Nanobody Variants Against a DUF3010 Domain-Containing Protein

Our target is a DUF3010 domain-containing protein from Gammaproteobacteria: MKIFAVELKGKEANLCLLSLKQGMFSIPDCRSQKLVLSDAFDNQQMRQFQKSFQKLIEDYQVEHVVIKTRETRGKHAGSAESFKMETAIQLIADLDVTFISNADIKEKLKRNPLSVDFRGTGLRQFQENAFVAGYAFLSK

Our starting nanobody, numbered sequentially along its chain, is: QLQLVESGGGLVQAGGSLRLSCTASGSTFSMGWFRQGPGKEREFVAYIWRNGGNTYYADSVKGRFTISRDNAKNTLYLQMNSLKSEDTAVYYCAAQEDFVSDEPVWGKGTRVTVSS

Here is the predicted structure of the unmutated complex.
């Protein structure tokens, strides 16, 4: 199974392409590490964000998208742009989307600790939260 | 380069049991077993991550085969119970040194023959 793990933060979608095939976990090469939504009040920019995300899904034959959740209110609530980006992803036709919370990630990591240093992954540091969410989703 | 050495193959009667071992020359992120029967393509059998809690089985072996590993010895095991003639194959150990590559390292294989 090939997935995109996504952290939506500020105006950015941080991306991590992950694969689990017959128990073998891997990090395939991906041309894009993030997408940016500069102005969520611009309809064309919203459509372009969705189209760009859909293009990545198609080009990498992604089967499933995992979005790390965030709070909807309070001082640590996600940005308005983050919820607009989330909605744009959810509305892509024929795309399977799952949400994973910090609590779910914690539970999965208790059963399956990450035993390798993130620096050895070759990923950019801003992708770490997306990577951990995707690892937790793919682990049992 | 990581080296894998399988052992424990042999001739066994249907309904019997056999335990395969695979010793790696160094630590691995994950290890597993594949098999190739006469005139067939290589197929997945079972796979396990280093922590031991993450195991995967082919439907054809679920409930009969158990994969495990001993990280202190860099050794992978396959306990095969209730063996059938369909389990006759060369069994190959596979391992990932890390999870960056999707190309595992392969052992030379060990032959299992299940007689009726």
């Amino acid at each position: 199974m090939k997935i995109f793990a996504v952290e939506l933060k500020g105006k950015e979608a941080n991306l991590c392409l992950l694969s689990l095939k017959q128990g073998m976990f891997s990090i395939p090469d991906c041309r894009s590490q993030k997408l940016v939504l500069s102005d969520a009040f611009d309809n064309q920019q919203m459509r372009q964000f969705q189209k760009s995300f859909q293009k990545l899904i198609e080009d990498y034959q992604v089967e499933h998208v995992v979005i790390k959740t965030r709070e909807t209110r309070g001082k640590h609530a996600g940005s308005a742009e983050s919820f607009k980006m989330e909605t744009a992803i959810q509305l892509i036709a024929d795309l399977d989307v799952t949400f994973i919370s910090n609590a779910d990630i914690k539970e999965k990591l208790k059963r399956n600790p990450l035993s390798v240093d993130f620096r050895g992954t070759g990923l950019r540091q801003f992708q770490e939260n997306a990577f951990v969410a995707g690892y937790a989703f793919l682990s049992k | 380069q990581l080296q894998l050495v399988e052992s424990g193959g042999g001739l066994v009667q249907a309904g019997g049991s056999l335990r395969l071992s695979c010793t790696a020359s160094g630590s691995t992120f994950s290890m597993g077993w594949f098999r190739q029967g006469p005139g067939k393509e290589r197929e997945f059998v079972a796979y396990i991550w280093r922590n031991g809690g993450n195991t995967y089985y082919a439907d054809s072996v679920k409930g009969r085969f158990t994969i495990s590993r001993d990280n202190a010895k860099n050794t992978l095991y396959l306990q095969m119970n209730s063996l059938k003639s369909e389990d006759t194959a060369v069994y190959y150990c596979a391992a990932q040194e890390d999870f960056v590559s999707d190309e595992p390292v392969w052992g030379k294989g060990t032959r299992v023959t299940v007689s009726s």

Every structure and every effect on binding here comes from computation rather than experiment.

We begin with Y56→F in the binder, where the tyrosine rests against the target's L20, G23 and K140. In silico, this mutant ties with the start, which remains the running best. Phenylalanine keeps the same partners, so the hydroxyl seems dispensable, although binder N51 loses touch with target N112.

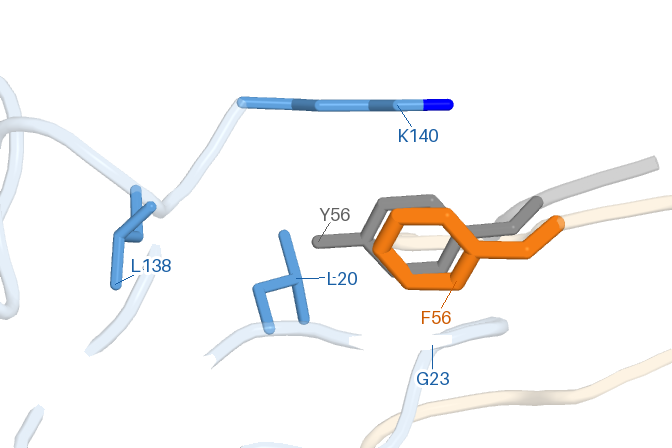
Y56→F beside target L20, G23, L138 and K140, with the old side chain gray, the new one orange and target residues blue. Each close-up shows one of several predicted models, with close polar atoms joined by dashes; the description keeps to bonds found in a majority of the models.

Next is D102→E, at an aspartate that only grazes target S26. Predicted binding hardly moves. The longer glutamate reaches target P28, while binder N54 stops leaning on target K140, perhaps an even trade.

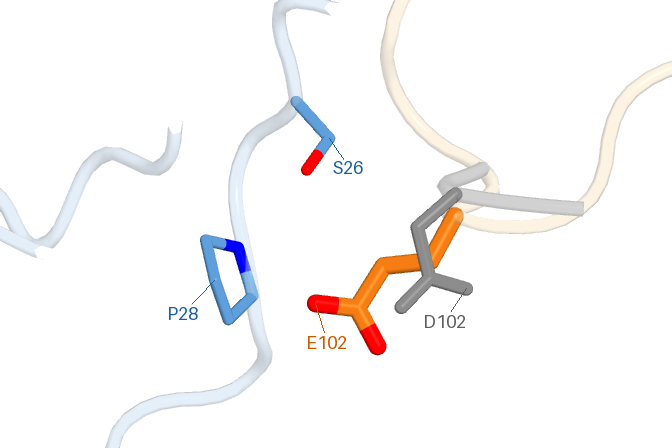
D102→E with target S26 and P28.

Now take N54→S. This asparagine hydrogen-bonds to target N112 and to the backbone of target K140, which it also lies against. The mutant underperforms badly in silico. It has no reliably modelled pose, so we can only infer that serine is too short to span those partners.

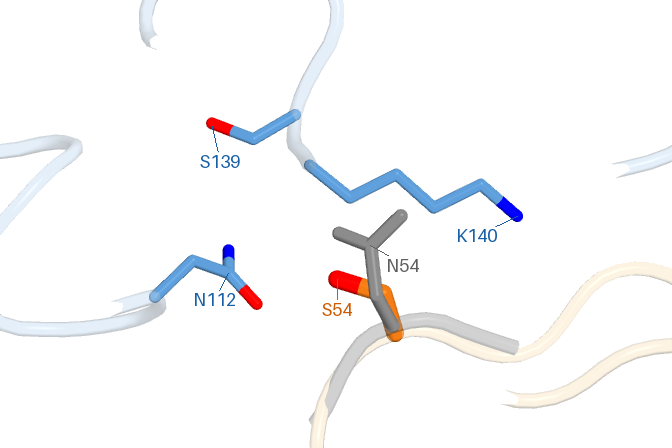
N54→S, laid onto the starting pose, with target N112, S139 and K140.

Another binder asparagine touches and hydrogen-bonds to target N112, and N51→I replaces it. In silico, the result falls far below the running best. The nanobody cannot be placed with confidence; possibly a purely hydrocarbon side chain suits this polar spot poorly.

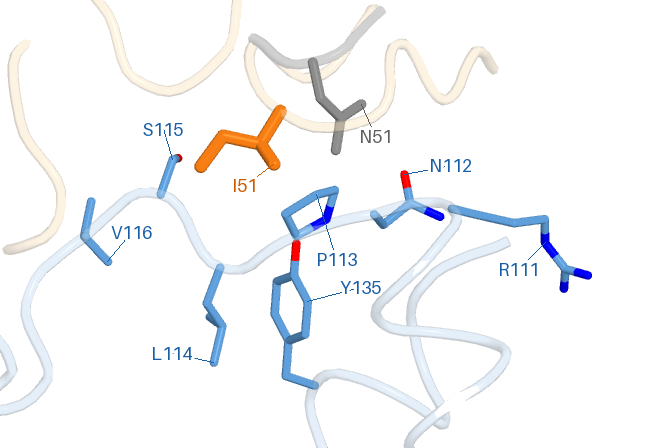
N51→I, laid onto the starting pose, near target R111 through V116 and Y135.

What about N51→T, changing that same partner of target N112? This one comes out level in silico. Threonine merely brushes target P113, so the hydrogen bond to N112 appears not to be essential.

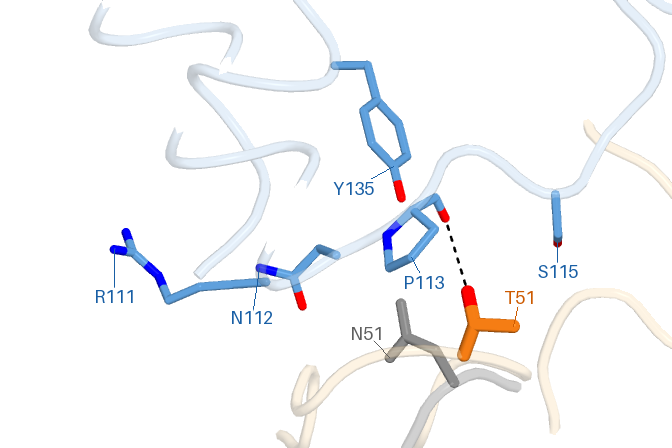
N51→T among target R111, N112, P113, S115 and Y135.

With N51→V, the asparagine next to target N112 becomes valine. The mutant underperforms by a wide margin in silico, without a dependable pose. Valine is nearly threonine's shape, with a methyl in place of the hydroxyl, which suggests that polarity matters here more than any particular bond.

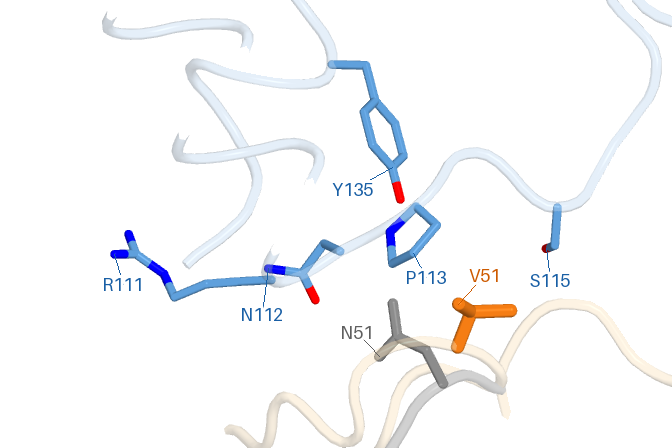
N51→V, laid onto the starting pose, with target R111, N112, P113, S115 and Y135.

We move to S101→Y, where the serine lightly touches target S26. Computed binding is about the same. The tyrosine finds no lasting partner on the target, so its ring probably adds nothing to the interface.

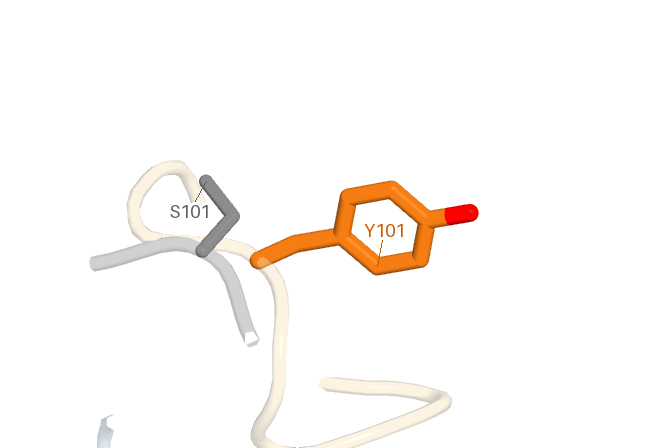
The binder's S101→Y mutation.

R50→S shortens an arginine that just skims target S115. In silico, it is another draw, and the start is still our running best. The serine hydrogen-bonds to S115, binder F29 meets target V116, and binder N51 hydrogen-bonds to target Y135. Extra contacts evidently need not improve the prediction.

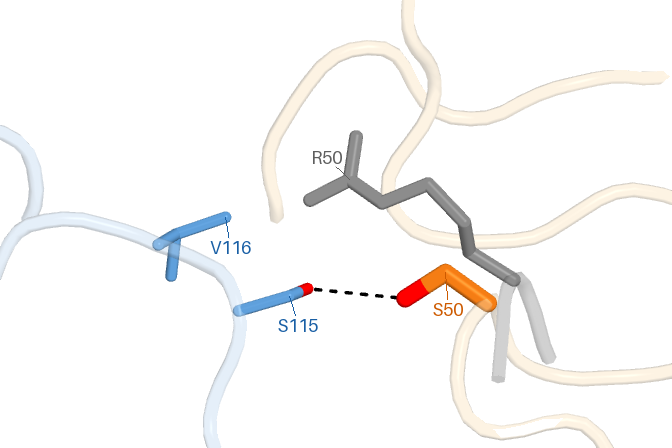
R50→S beside target S115 and V116.

Now consider Y56→F, F99→V and D102→E together. Recall that Y56 lies against target L20, G23 and K140, and D102 grazes target S26. Binder F99 contacts the target's F25, I27, V116, T121 and F131, with a backbone-to-backbone hydrogen bond to I27. This mutant outperforms the start in silico and becomes the running best, so all three mutations carry forward.

V99 keeps target F25, I27, V116 and the backbone bond, giving up T121 and F131. F56 retains the tyrosine's partners, and E102 has no steady one. Elsewhere, binder F29 gains target V116, and binder N51 trades its hydrogen bond to target N112 for one to the backbone of target P113. Binder W49 and N54 stop resting on target L20 and K140, respectively. Since the other two mutations are neutral alone, F99→V is the likeliest contributor, though it is never tested by itself. A compact, branched valine may suit the backbone pairing.

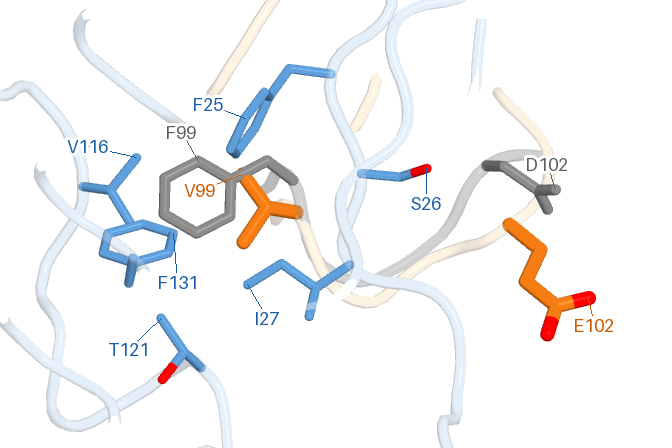
F99→V and D102→E with target F25, S26, I27, V116, T121 and F131.

On that background come N51→D, N54→S and F56→Y. N51 touches target N112 and bonds to the P113 backbone; N54 touches target N112 and S139 and bonds to the K140 backbone; F56 covers target L20, G23 and K140. The combination heavily underperforms in silico. D51 still touches N112, but S54 only grazes the target, and both hydrogen bonds vanish. Y56 exchanges target K140 for Q22. Binder V99 loses target I27, backbone bond included, and binder F29 loses target V116, though binder W49 and D98 pick up target L20 and V116, respectively. N54→S is a natural suspect, given its effect alone, but the others may contribute.

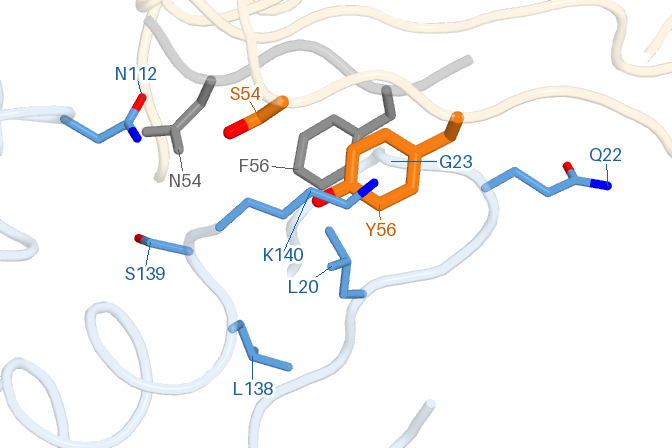
F56→Y and N54→S with target L20, Q22, G23, N112 and L138 through K140.

F56→T removes the ring lying on target L20, G23 and K140. In silico, we see a steep drop from the running best, and no trustworthy pose emerges. Tyrosine and phenylalanine both serve here, so threonine probably offers too little surface to cover this patch.

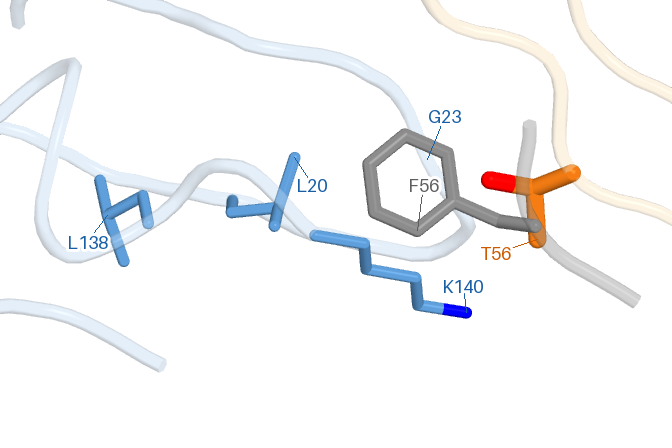
F56→T near target L20, G23, L138 and K140.

The next mutant combines F29→Y, Y47→M and Q96→M. F29 sits against target F25 and V116, Y47 against target G23 and M24, and Q96 touches target M24 while hydrogen-bonding to the F25 backbone. Together they underperform severely in silico. There is no credible pose to inspect. A hydroxyl in a greasy patch, a missing ring or a lost hydrogen bond could each be responsible, and we cannot separate them.

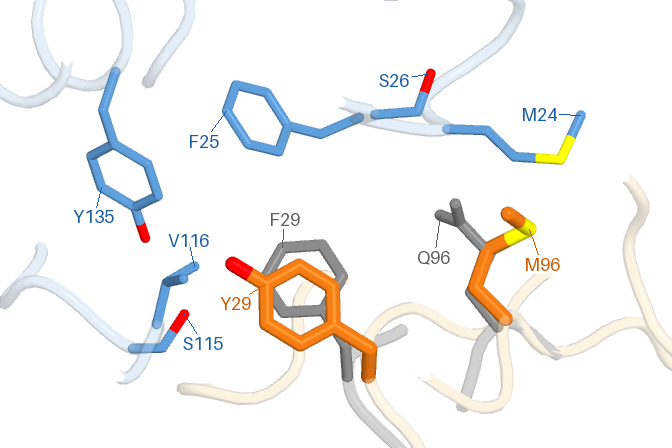
F29→Y and Q96→M, laid onto the running best's pose, with target M24, F25, S26, S115, V116 and Y135.

Then we have R50→Q, N51→S and V99→Q. R50 skims target S115, N51 engages target N112 and P113, and V99 nestles among target F25, I27 and V116. This mutant trails the running best by a long way in silico, and its placement is uncertain. A polar glutamine among those hydrophobic residues is a plausible cause, but no mutant isolates it.

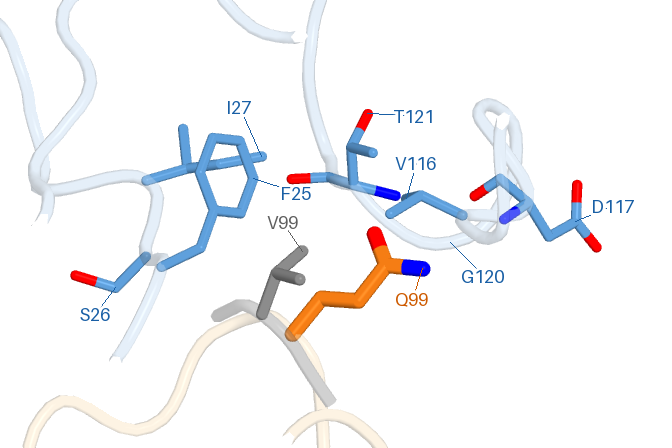
V99→Q, laid onto the running best's pose, with target F25 through I27, V116, D117, G120 and T121.

N54→D changes the amide that touches target N112 and S139 and bonds to the K140 backbone. It underperforms sharply in silico, leaving no convincing pose. Aspartate has asparagine's size but is charged, and its side chain cannot donate a hydrogen bond. Taken with the serine result, this suggests the position needs both reach and a neutral donor.

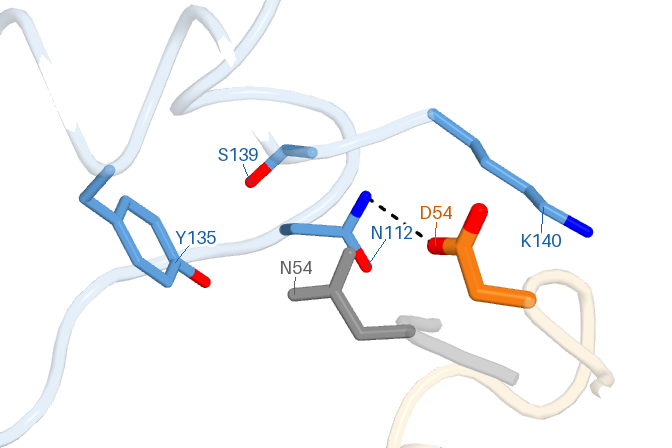
N54→D beside target N112, Y135, S139 and K140.

D98→S alters a binder residue with no persistent target contact. In silico, the mutant outperforms the running best and takes its place. The serine has no steady partner either, although binder N54 gains a hydrogen bond to target S139. The contacts do not really explain the gain; an indirect effect on the binder's loop is possible.

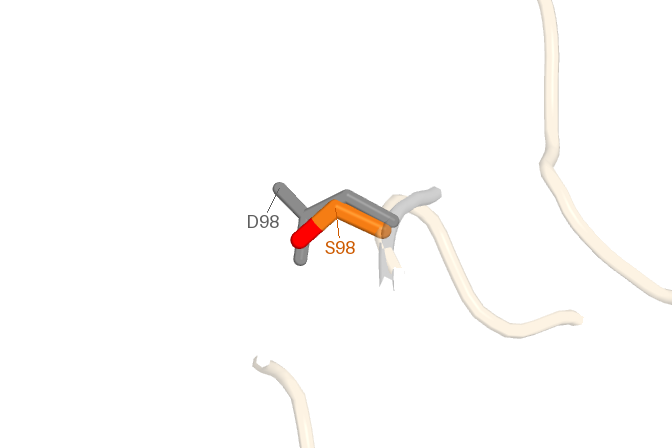
The binder's D98→S mutation.

Keeping S98, we turn to S101→D, at the serine that brushes target S26. This mutant outperforms the running best in silico, and the mutation is kept. The aspartate only grazes target M24 and S26, but binder F29 now meets target Y135, binder W49 meets target L138, and binder R50 settles against target S115. The benefit may come from a small adjustment in how the whole nanobody sits.

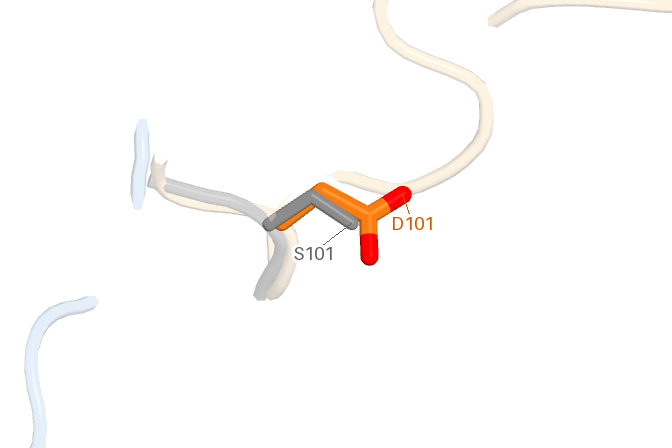
The binder's S101→D mutation.

That mutant is the best overall. It carries Y56→F, D98→S, F99→V, S101→D and D102→E, far outperforms the start in silico, and has a confidently predicted interface. Its sequence is: QLQLVESGGGLVQAGGSLRLSCTASGSTFSMGWFRQGPGKEREFVAYIWRNGGNTFYADSVKGRFTISRDNAKNTLYLQMNSLKSEDTAVYYCAAQESVVDEEPVWGKGTRVTVSS

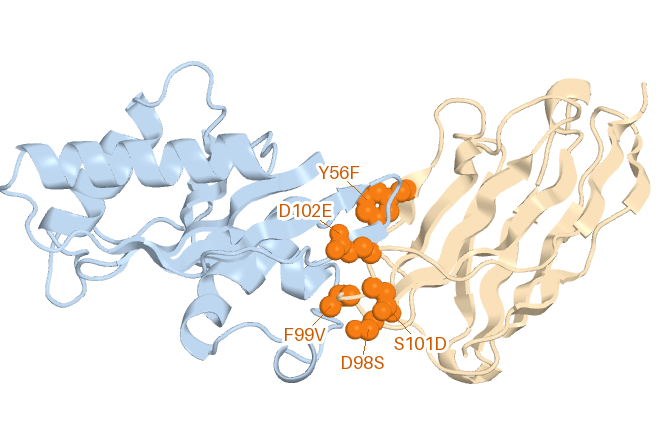
The final complex, with the target pale blue, the binder pale orange and side chains that differ from the start as orange spheres.

So what does this target want? The predictions favor aromatic cover for its stretch from L20 to F25, supplied by binder F29, F44, Y47, W49 and F56, with F29 and W49 also reaching target Y135. Of these, only position 56 is tested alone, and it accepts either phenylalanine or tyrosine. They also favor a hydrophobic residue at binder 99, valine in the best design, with its backbone paired to target I27.

Around that core, the modelled binder hydrogen-bonds to the target's backbone: W49 to G23, Q96 to F25, R50 to S115, N51 to P113 and N54 to K140. The predictions favor asparagine at binder 54, asparagine or threonine at 51, and serine at 98 and aspartate at 101, though these last two scarcely touch the target. They disfavor valine or isoleucine at 51, serine or aspartate at 54, and threonine at 56. Glutamine at 99 and the mutations at 29, 47 and 96 also call for caution, although that evidence comes only from combinations.